# A nanobody against a DUF2384 domain-containing protein

A helical tyrosine, with a lysine beside it, marks the site considered here on a DUF2384 domain-containing protein from Pseudomonadota. All structures and binding effects are model predictions, so experiments might show something different.

Target sequence: MAGQLQDVSIPHDVQERTALVTFIKIAEAWGLTTDQQIVLLGAPARSTFFKWKKEGGAIPSDTLERISHVFSIYKCLNILFPDPQRADQWIKRENKYWHGRSALDHMMKGRMADLIDVRRYLDAQRGG

Starting nanobody: QVQLVESGGGLVQAGGSLRLSCAASGIILLIYAMGWYRQAPGKERELVAGIRNYSPSTYYADSVKGRFTISRDNAKNTVYLQMNSLKPEDTAVYYCAAAEVGGTEFGYWGQGTQVTVSS

Numbering is sequential along each chain, not by an antibody scheme, and all mutations are in the binder. Initially, its first binding loop, CDR1, sets Ile27, Leu29 and Leu30 against target Tyr74. CDR2 meets the target between Ile10 and Lys25, while Glu100 in CDR3 forms a salt bridge with target Lys75.

## 1. Ala99Phe

Ala99Phe in CDR3 scores far below the starting baseline. The alanine has no steady target contact, and the variant cannot be placed reliably. Crowding by the ring is possible in this background, but the contacts do not explain the loss.

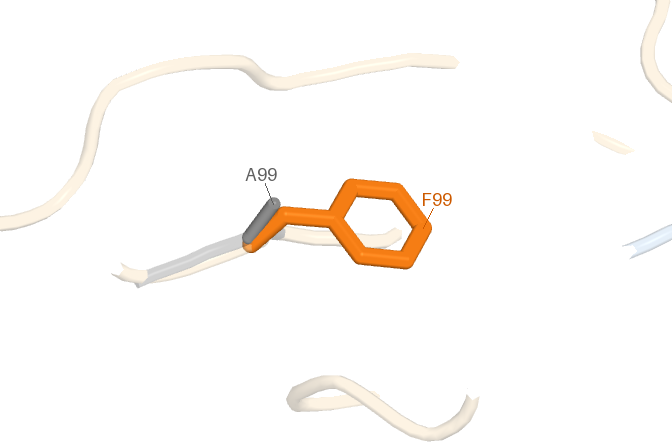
Ala99Phe overlaid on the earlier pose, with the old side chain gray and the new orange; target residues, blue elsewhere, are too distant to draw. Each close-up shows one of several predicted models, with close polar atoms joined by dashes; the description keeps to bonds found in a majority of the models.

## 2. Leu29Thr and Thr104Ser

With Leu29Thr and Thr104Ser, predicted binding is weaker. Leu29 lies against target Lys25, Ile26 and Tyr74, whereas Thr104 in CDR3 only grazes target Leu5. The variant's placement is uncertain. A shorter, polar threonine would plausibly cover less of leucine's patch, although the two mutations are not separated.

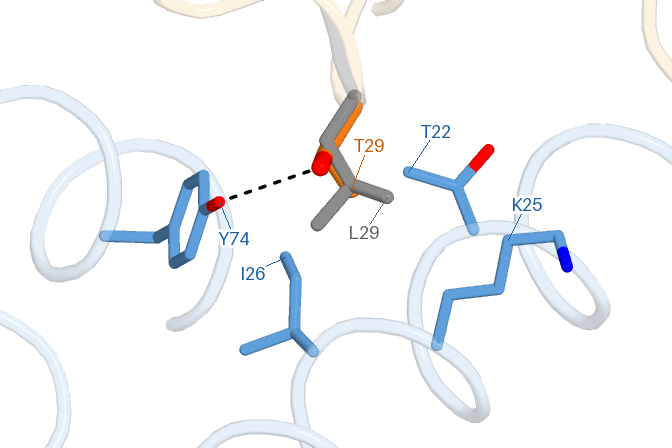
Leu29Thr with target Thr22, Lys25, Ile26 and Tyr74.

## 3. Leu29Phe and Tyr32Phe

The CDR1 pair Leu29Phe and Tyr32Phe is inferior to the baseline by the score. One mutation puts a rigid ring where leucine meets target Ile26 and Tyr74; the other removes a hydroxyl from a residue contacting target Ile10 and Thr18. No dependable complex emerges, suggesting that hydrophobicity alone is insufficient.

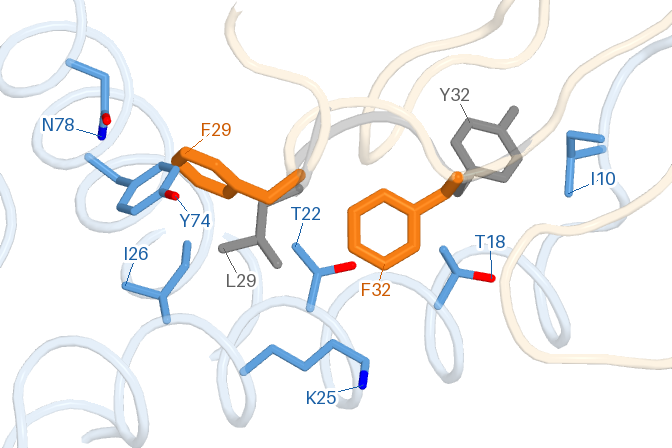
Leu29Phe and Tyr32Phe overlaid on the earlier pose, near target Ile10, Thr18, Ile26 and Tyr74.

## 4. Ile27Thr, Leu30Tyr and Phe106Lys

Combining Ile27Thr, Leu30Tyr and Phe106Lys makes predicted binding much weaker. In the baseline, Ile27 touches target Tyr74 and Asn78, Leu30 meets target Phe71, Tyr74 and Lys75, and Phe106 in CDR3 has no consistent partner. Added polarity and bulk may disrupt CDR1 packing, but the new contacts cannot be assigned.

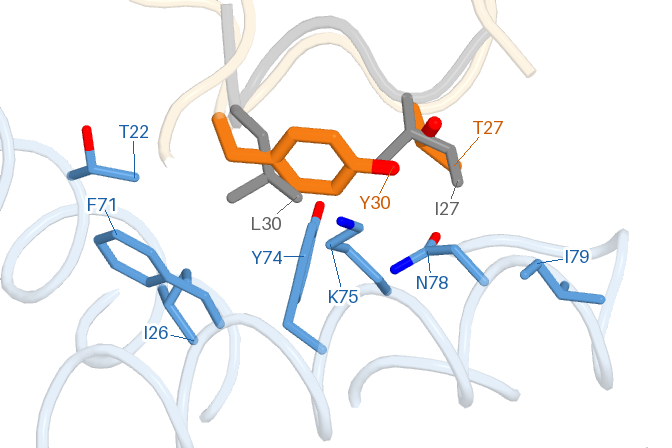
Leu30Tyr and Ile27Thr near target Phe71, Tyr74, Lys75 and Asn78.

## 5. Tyr32Ile and Tyr59Thr

Tyr32Ile with Tyr59Thr scores above the starting design and becomes the baseline. Ile32 keeps the contact with target Thr18 but gives up Ile10, while position 59 in CDR2 has no steady contact before or after. Elsewhere, framework Tyr37 gains a hydrogen bond to target Asp7, and binder Val101 loses target Thr22. The smaller side chains may let the interface settle differently, though neither can be credited alone.

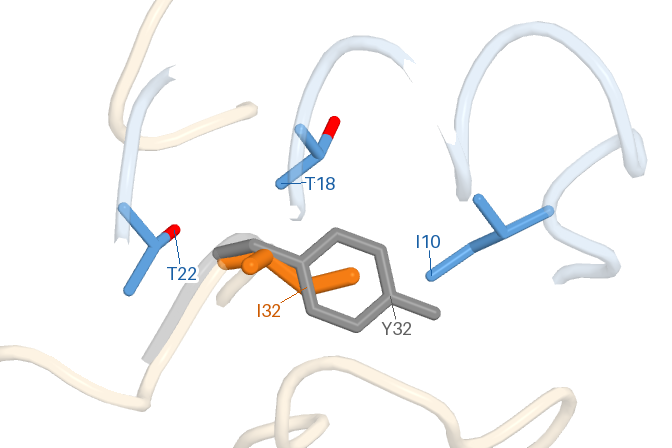
Tyr32Ile with target Ile10, Thr18 and Thr22.

## 6. Val101Ile

Val101Ile in CDR3 weakens predicted binding relative to the new baseline. Valine rests against target Ala19 and Phe71; isoleucine, in a different binding orientation, meets target Lys25, Ile26 and Tyr74, the patch held by binder Leu29 in the baseline. The extra carbon may be awkward to accommodate at the original location.

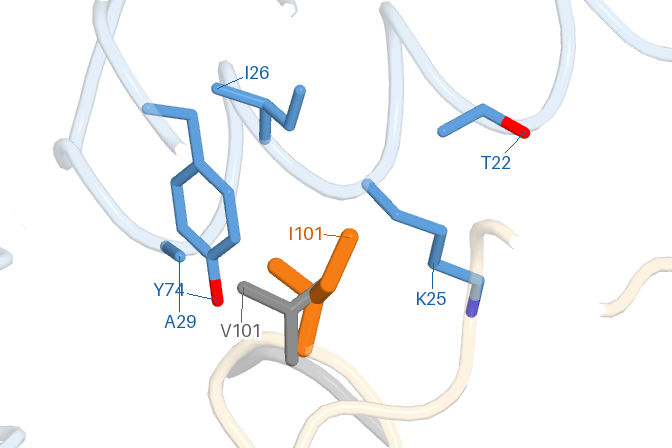
Val101Ile, with the old binder overlaid on the new pose, near target Lys25, Ile26 and Tyr74.

## 7. Val101Leu and Glu105Phe

Val101Leu plus Glu105Phe is markedly inferior by the score. Leucine changes the length and branching of the residue facing target Ala19 and Phe71, while phenylalanine replaces a CDR3 charge with no stable target partner. Without a trustworthy arrangement for the variant, either could be responsible.

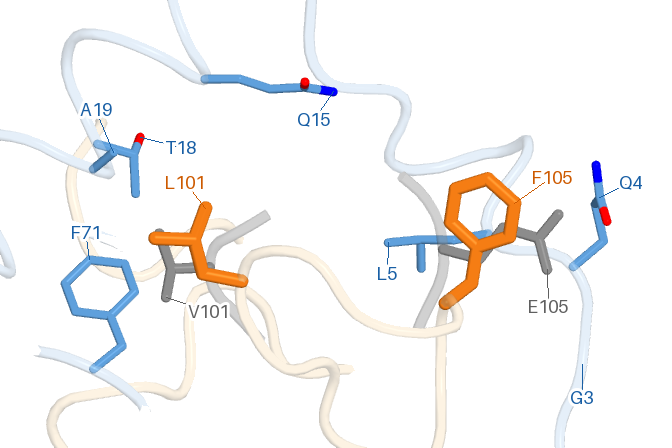
Val101Leu and Glu105Phe near target Gln4, Leu5, Ala19 and Phe71.

## 8. Leu29Phe

On its own, Leu29Phe scores far below the baseline. Leucine's contacts with target Lys25, Ile26 and Tyr74 give way to a poorly defined complex. Here the loss belongs to one mutation, and it suggests that this patch fits a branched aliphatic side chain better than a broad, flat ring.

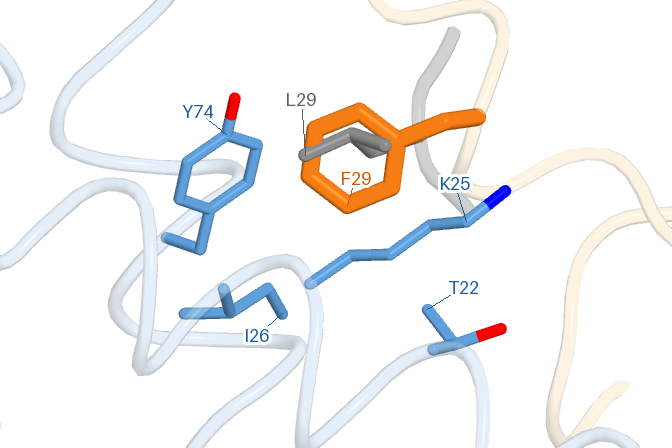
Leu29Phe with target Thr22, Lys25, Ile26 and Tyr74.

## 9. Leu29Arg and Leu30His

For Leu29Arg with Leu30His, predicted binding is far weaker. Both leucines around target Tyr74 become polar, and no reliable binding mode is found. Likely costs are lost hydrophobic cover over target Ile26 and Phe71, and a positive charge near target Lys25.

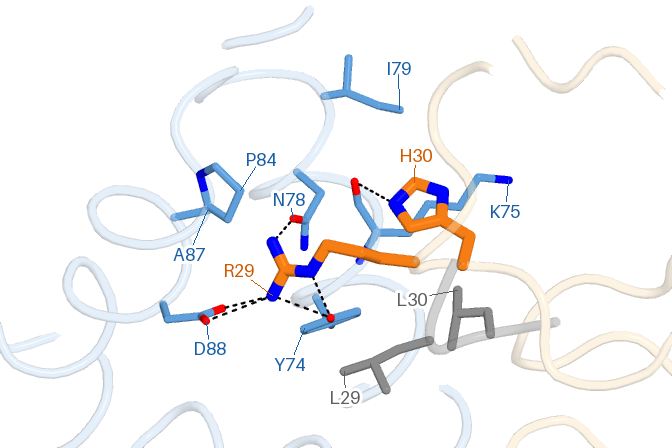
Leu29Arg and Leu30His near target Tyr74, Lys75, Asn78 and Ile79.

## 10. Leu30Gln, Gly103Ser and Phe106Leu

The variant carrying Leu30Gln, Gly103Ser and Phe106Leu is greatly inferior by the score. In the baseline, Leu30 contacts target Phe71, Tyr74 and Lys75, Gly103 in CDR3 has no steady partner, and Phe106 now reaches target Val8. An amide may suit the aromatic patch poorly, but the variant's geometry is unresolved and all three mutations could contribute.

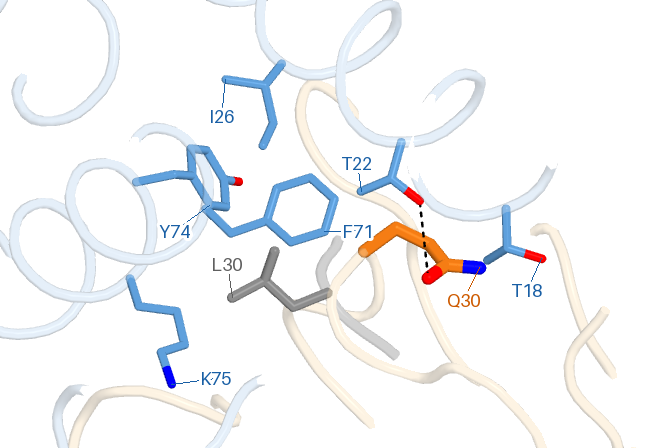
Leu30Gln near target Phe71, Tyr74 and Lys75.

## 11. Ala33Leu

Ala33Leu in CDR1 makes predicted binding much stronger and is carried forward. Alanine makes no lasting target contact, whereas leucine reaches target Val8. Binder Glu105 also gains packing and a hydrogen bond with target Gln4. The longer hydrophobic side chain probably fills unused space and helps hold the target's N-terminal segment.

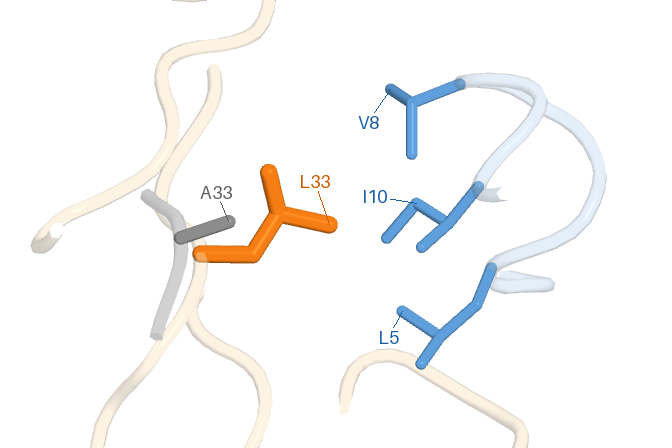
Ala33Leu with target Leu5, Val8 and Ile10.

## 12. Ala99Phe, Val101Ile and Glu105Ser

Together, Ala99Phe, Val101Ile and Glu105Ser score below the updated baseline. Ala99 by now contacts target Leu5, but Phe99 merely brushes target Ile10. Ile101 adds target Thr18 to valine's partners Ala19, Thr22 and Phe71, while Ser105 loses the interactions with target Gln4. In the framework, Tyr37 loses target Gly3 and its hydrogen bond to Asp7, and Leu47 also parts from target Asp7. A looser hold on the N-terminal segment may explain the result.

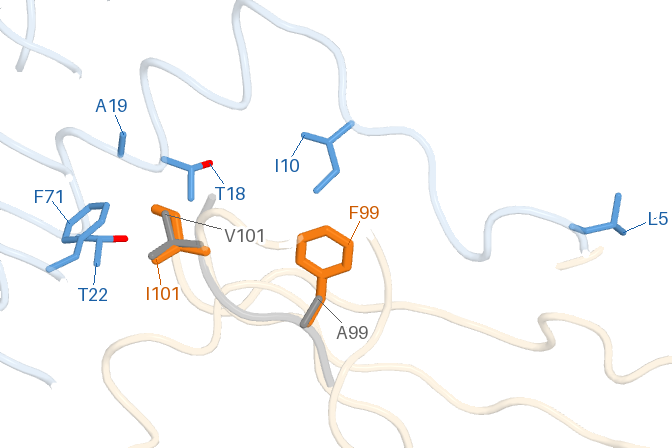
Val101Ile and Ala99Phe near target Leu5, Ile10, Thr18 and Phe71.

## 13. Ser55Leu, Ala99Phe and Glu105Ser

The combination of Ser55Leu, Ala99Phe and Glu105Ser is superior by the score and becomes the baseline. In CDR2, Leu55 reaches target Arg17, where serine had no steady contact. Phe99 retains target Leu5, while Ser105 gives up the hydrogen bond and only skims target Gly3 and Gln4. Binder Tyr54 and Glu100 gain packing against target Thr18 and Lys75 respectively, and binder Val101 loses target Ala19.

Leucine may benefit from the nonpolar stem of arginine. However, this variant differs from variant 12 at both 55 and 101, so that contribution is not isolated. Alongside variants 1 and 12, it suggests that tolerance for Phe99 depends on the surrounding sequence.

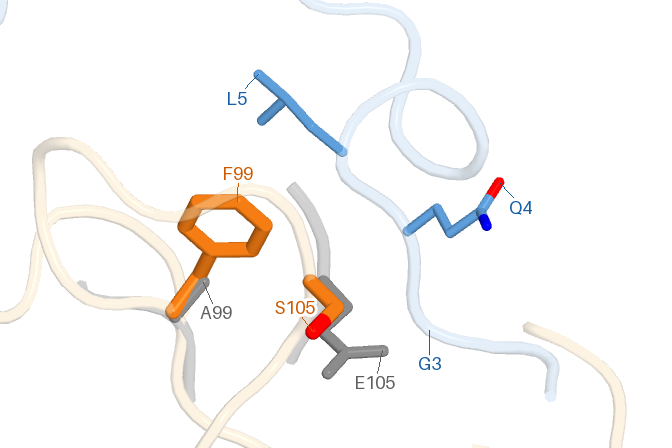
Glu105Ser and Ala99Phe with target Gly3, Gln4 and Leu5.

## 14. Arg52Lys and Phe106Trp

Arg52Lys and Phe106Trp give weaker predicted binding. Lys52 in CDR2 preserves the contact with target Val14. Phe106 lies against target Gly3 and Val8 and shares a backbone hydrogen bond with Gly3, whereas Trp106 makes only glancing contact with target Gln6 and Val8. Binder Leu47 loses target Asp7 and Val8, and binder Tyr54 loses target Thr18. The larger ring may displace the N-terminal segment, though lysine could also contribute.

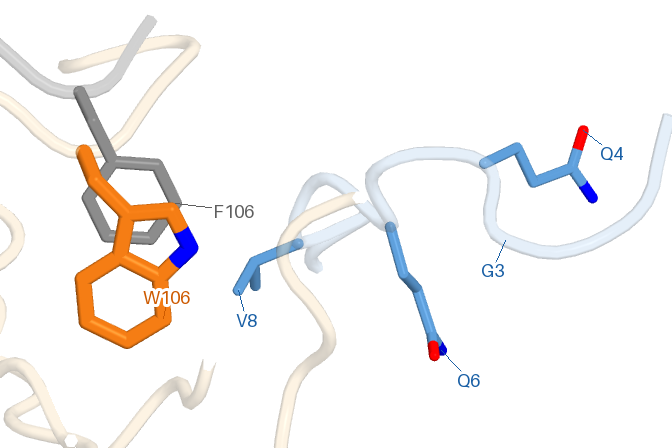
Phe106Trp with target Gly3, Gln4, Gln6 and Val8.

## 15. Leu33Gln and Leu55Met

Leu33Gln with Leu55Met scores below the baseline. Gln33 trades leucine's packing against target Val8 for marginal contact with Val8 and Ile10. Met55 extends from target Arg17 to Val14 and Thr18, but binder Arg52 and Tyr54 lose those two residues respectively. Methionine thus seems to redistribute contacts, while glutamine probably sacrifices a useful hydrophobic one.

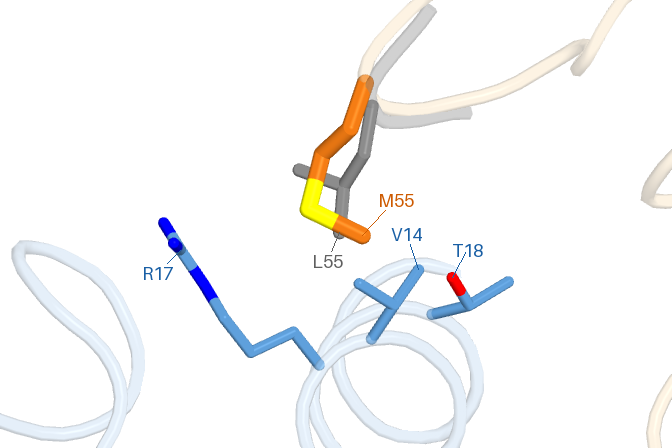
Leu55Met with target Val14, Arg17 and Thr18.

## The final design and what the predictions favor

Variant 13 is the best overall and scores far above the start. It carries Tyr32Ile, Ala33Leu, Ser55Leu, Tyr59Thr, Ala99Phe and Glu105Ser, and its interface is predicted with confidence.

Final sequence: QVQLVESGGGLVQAGGSLRLSCAASGIILLIILMGWYRQAPGKERELVAGIRNYLPSTTYADSVKGRFTISRDNAKNTVYLQMNSLKPEDTAVYYCAAFEVGGTSFGYWGQGTQVTVSS

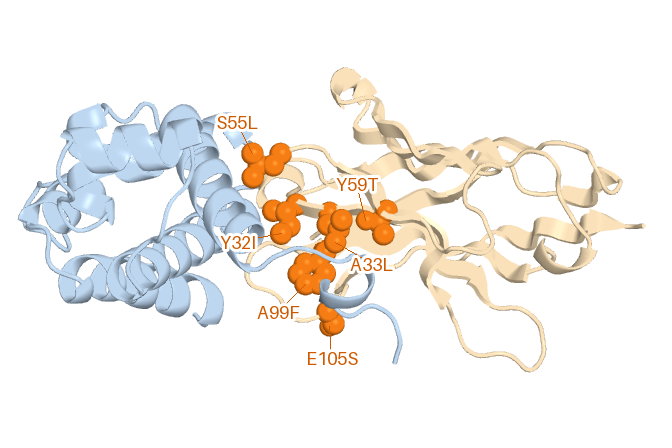
The final complex, with the target pale blue, the binder pale orange and side chains that differ from the start as orange spheres.

Around target Tyr74, the predictions favor aliphatic binder residues: Ile27, Leu30 and, most clearly, Leu29. Nearby, they favor a compact Val101 against target Phe71, with binder Glu100, never varied, pairing with target Lys75. Binder Ile32, Arg52, Tyr54 and Leu55 cover the target helix from Val14 to Lys25.

They also favor a hold on the target's N-terminal segment. Leucine at binder position 33, against target Val8, is the only gain traced to a single mutation. It is accompanied by framework Tyr37 and Leu47, and by binder Phe106, which supplies both packing and a backbone hydrogen bond.

The predictions disfavor phenylalanine at binder position 29 and isoleucine at 101. On the less direct evidence of combined mutations, they also argue against polar residues at 27, 29, 30 and 33, leucine at 101, and replacing Phe106. Added contacts appear not to pay when packing along the N-terminal segment is given up for them.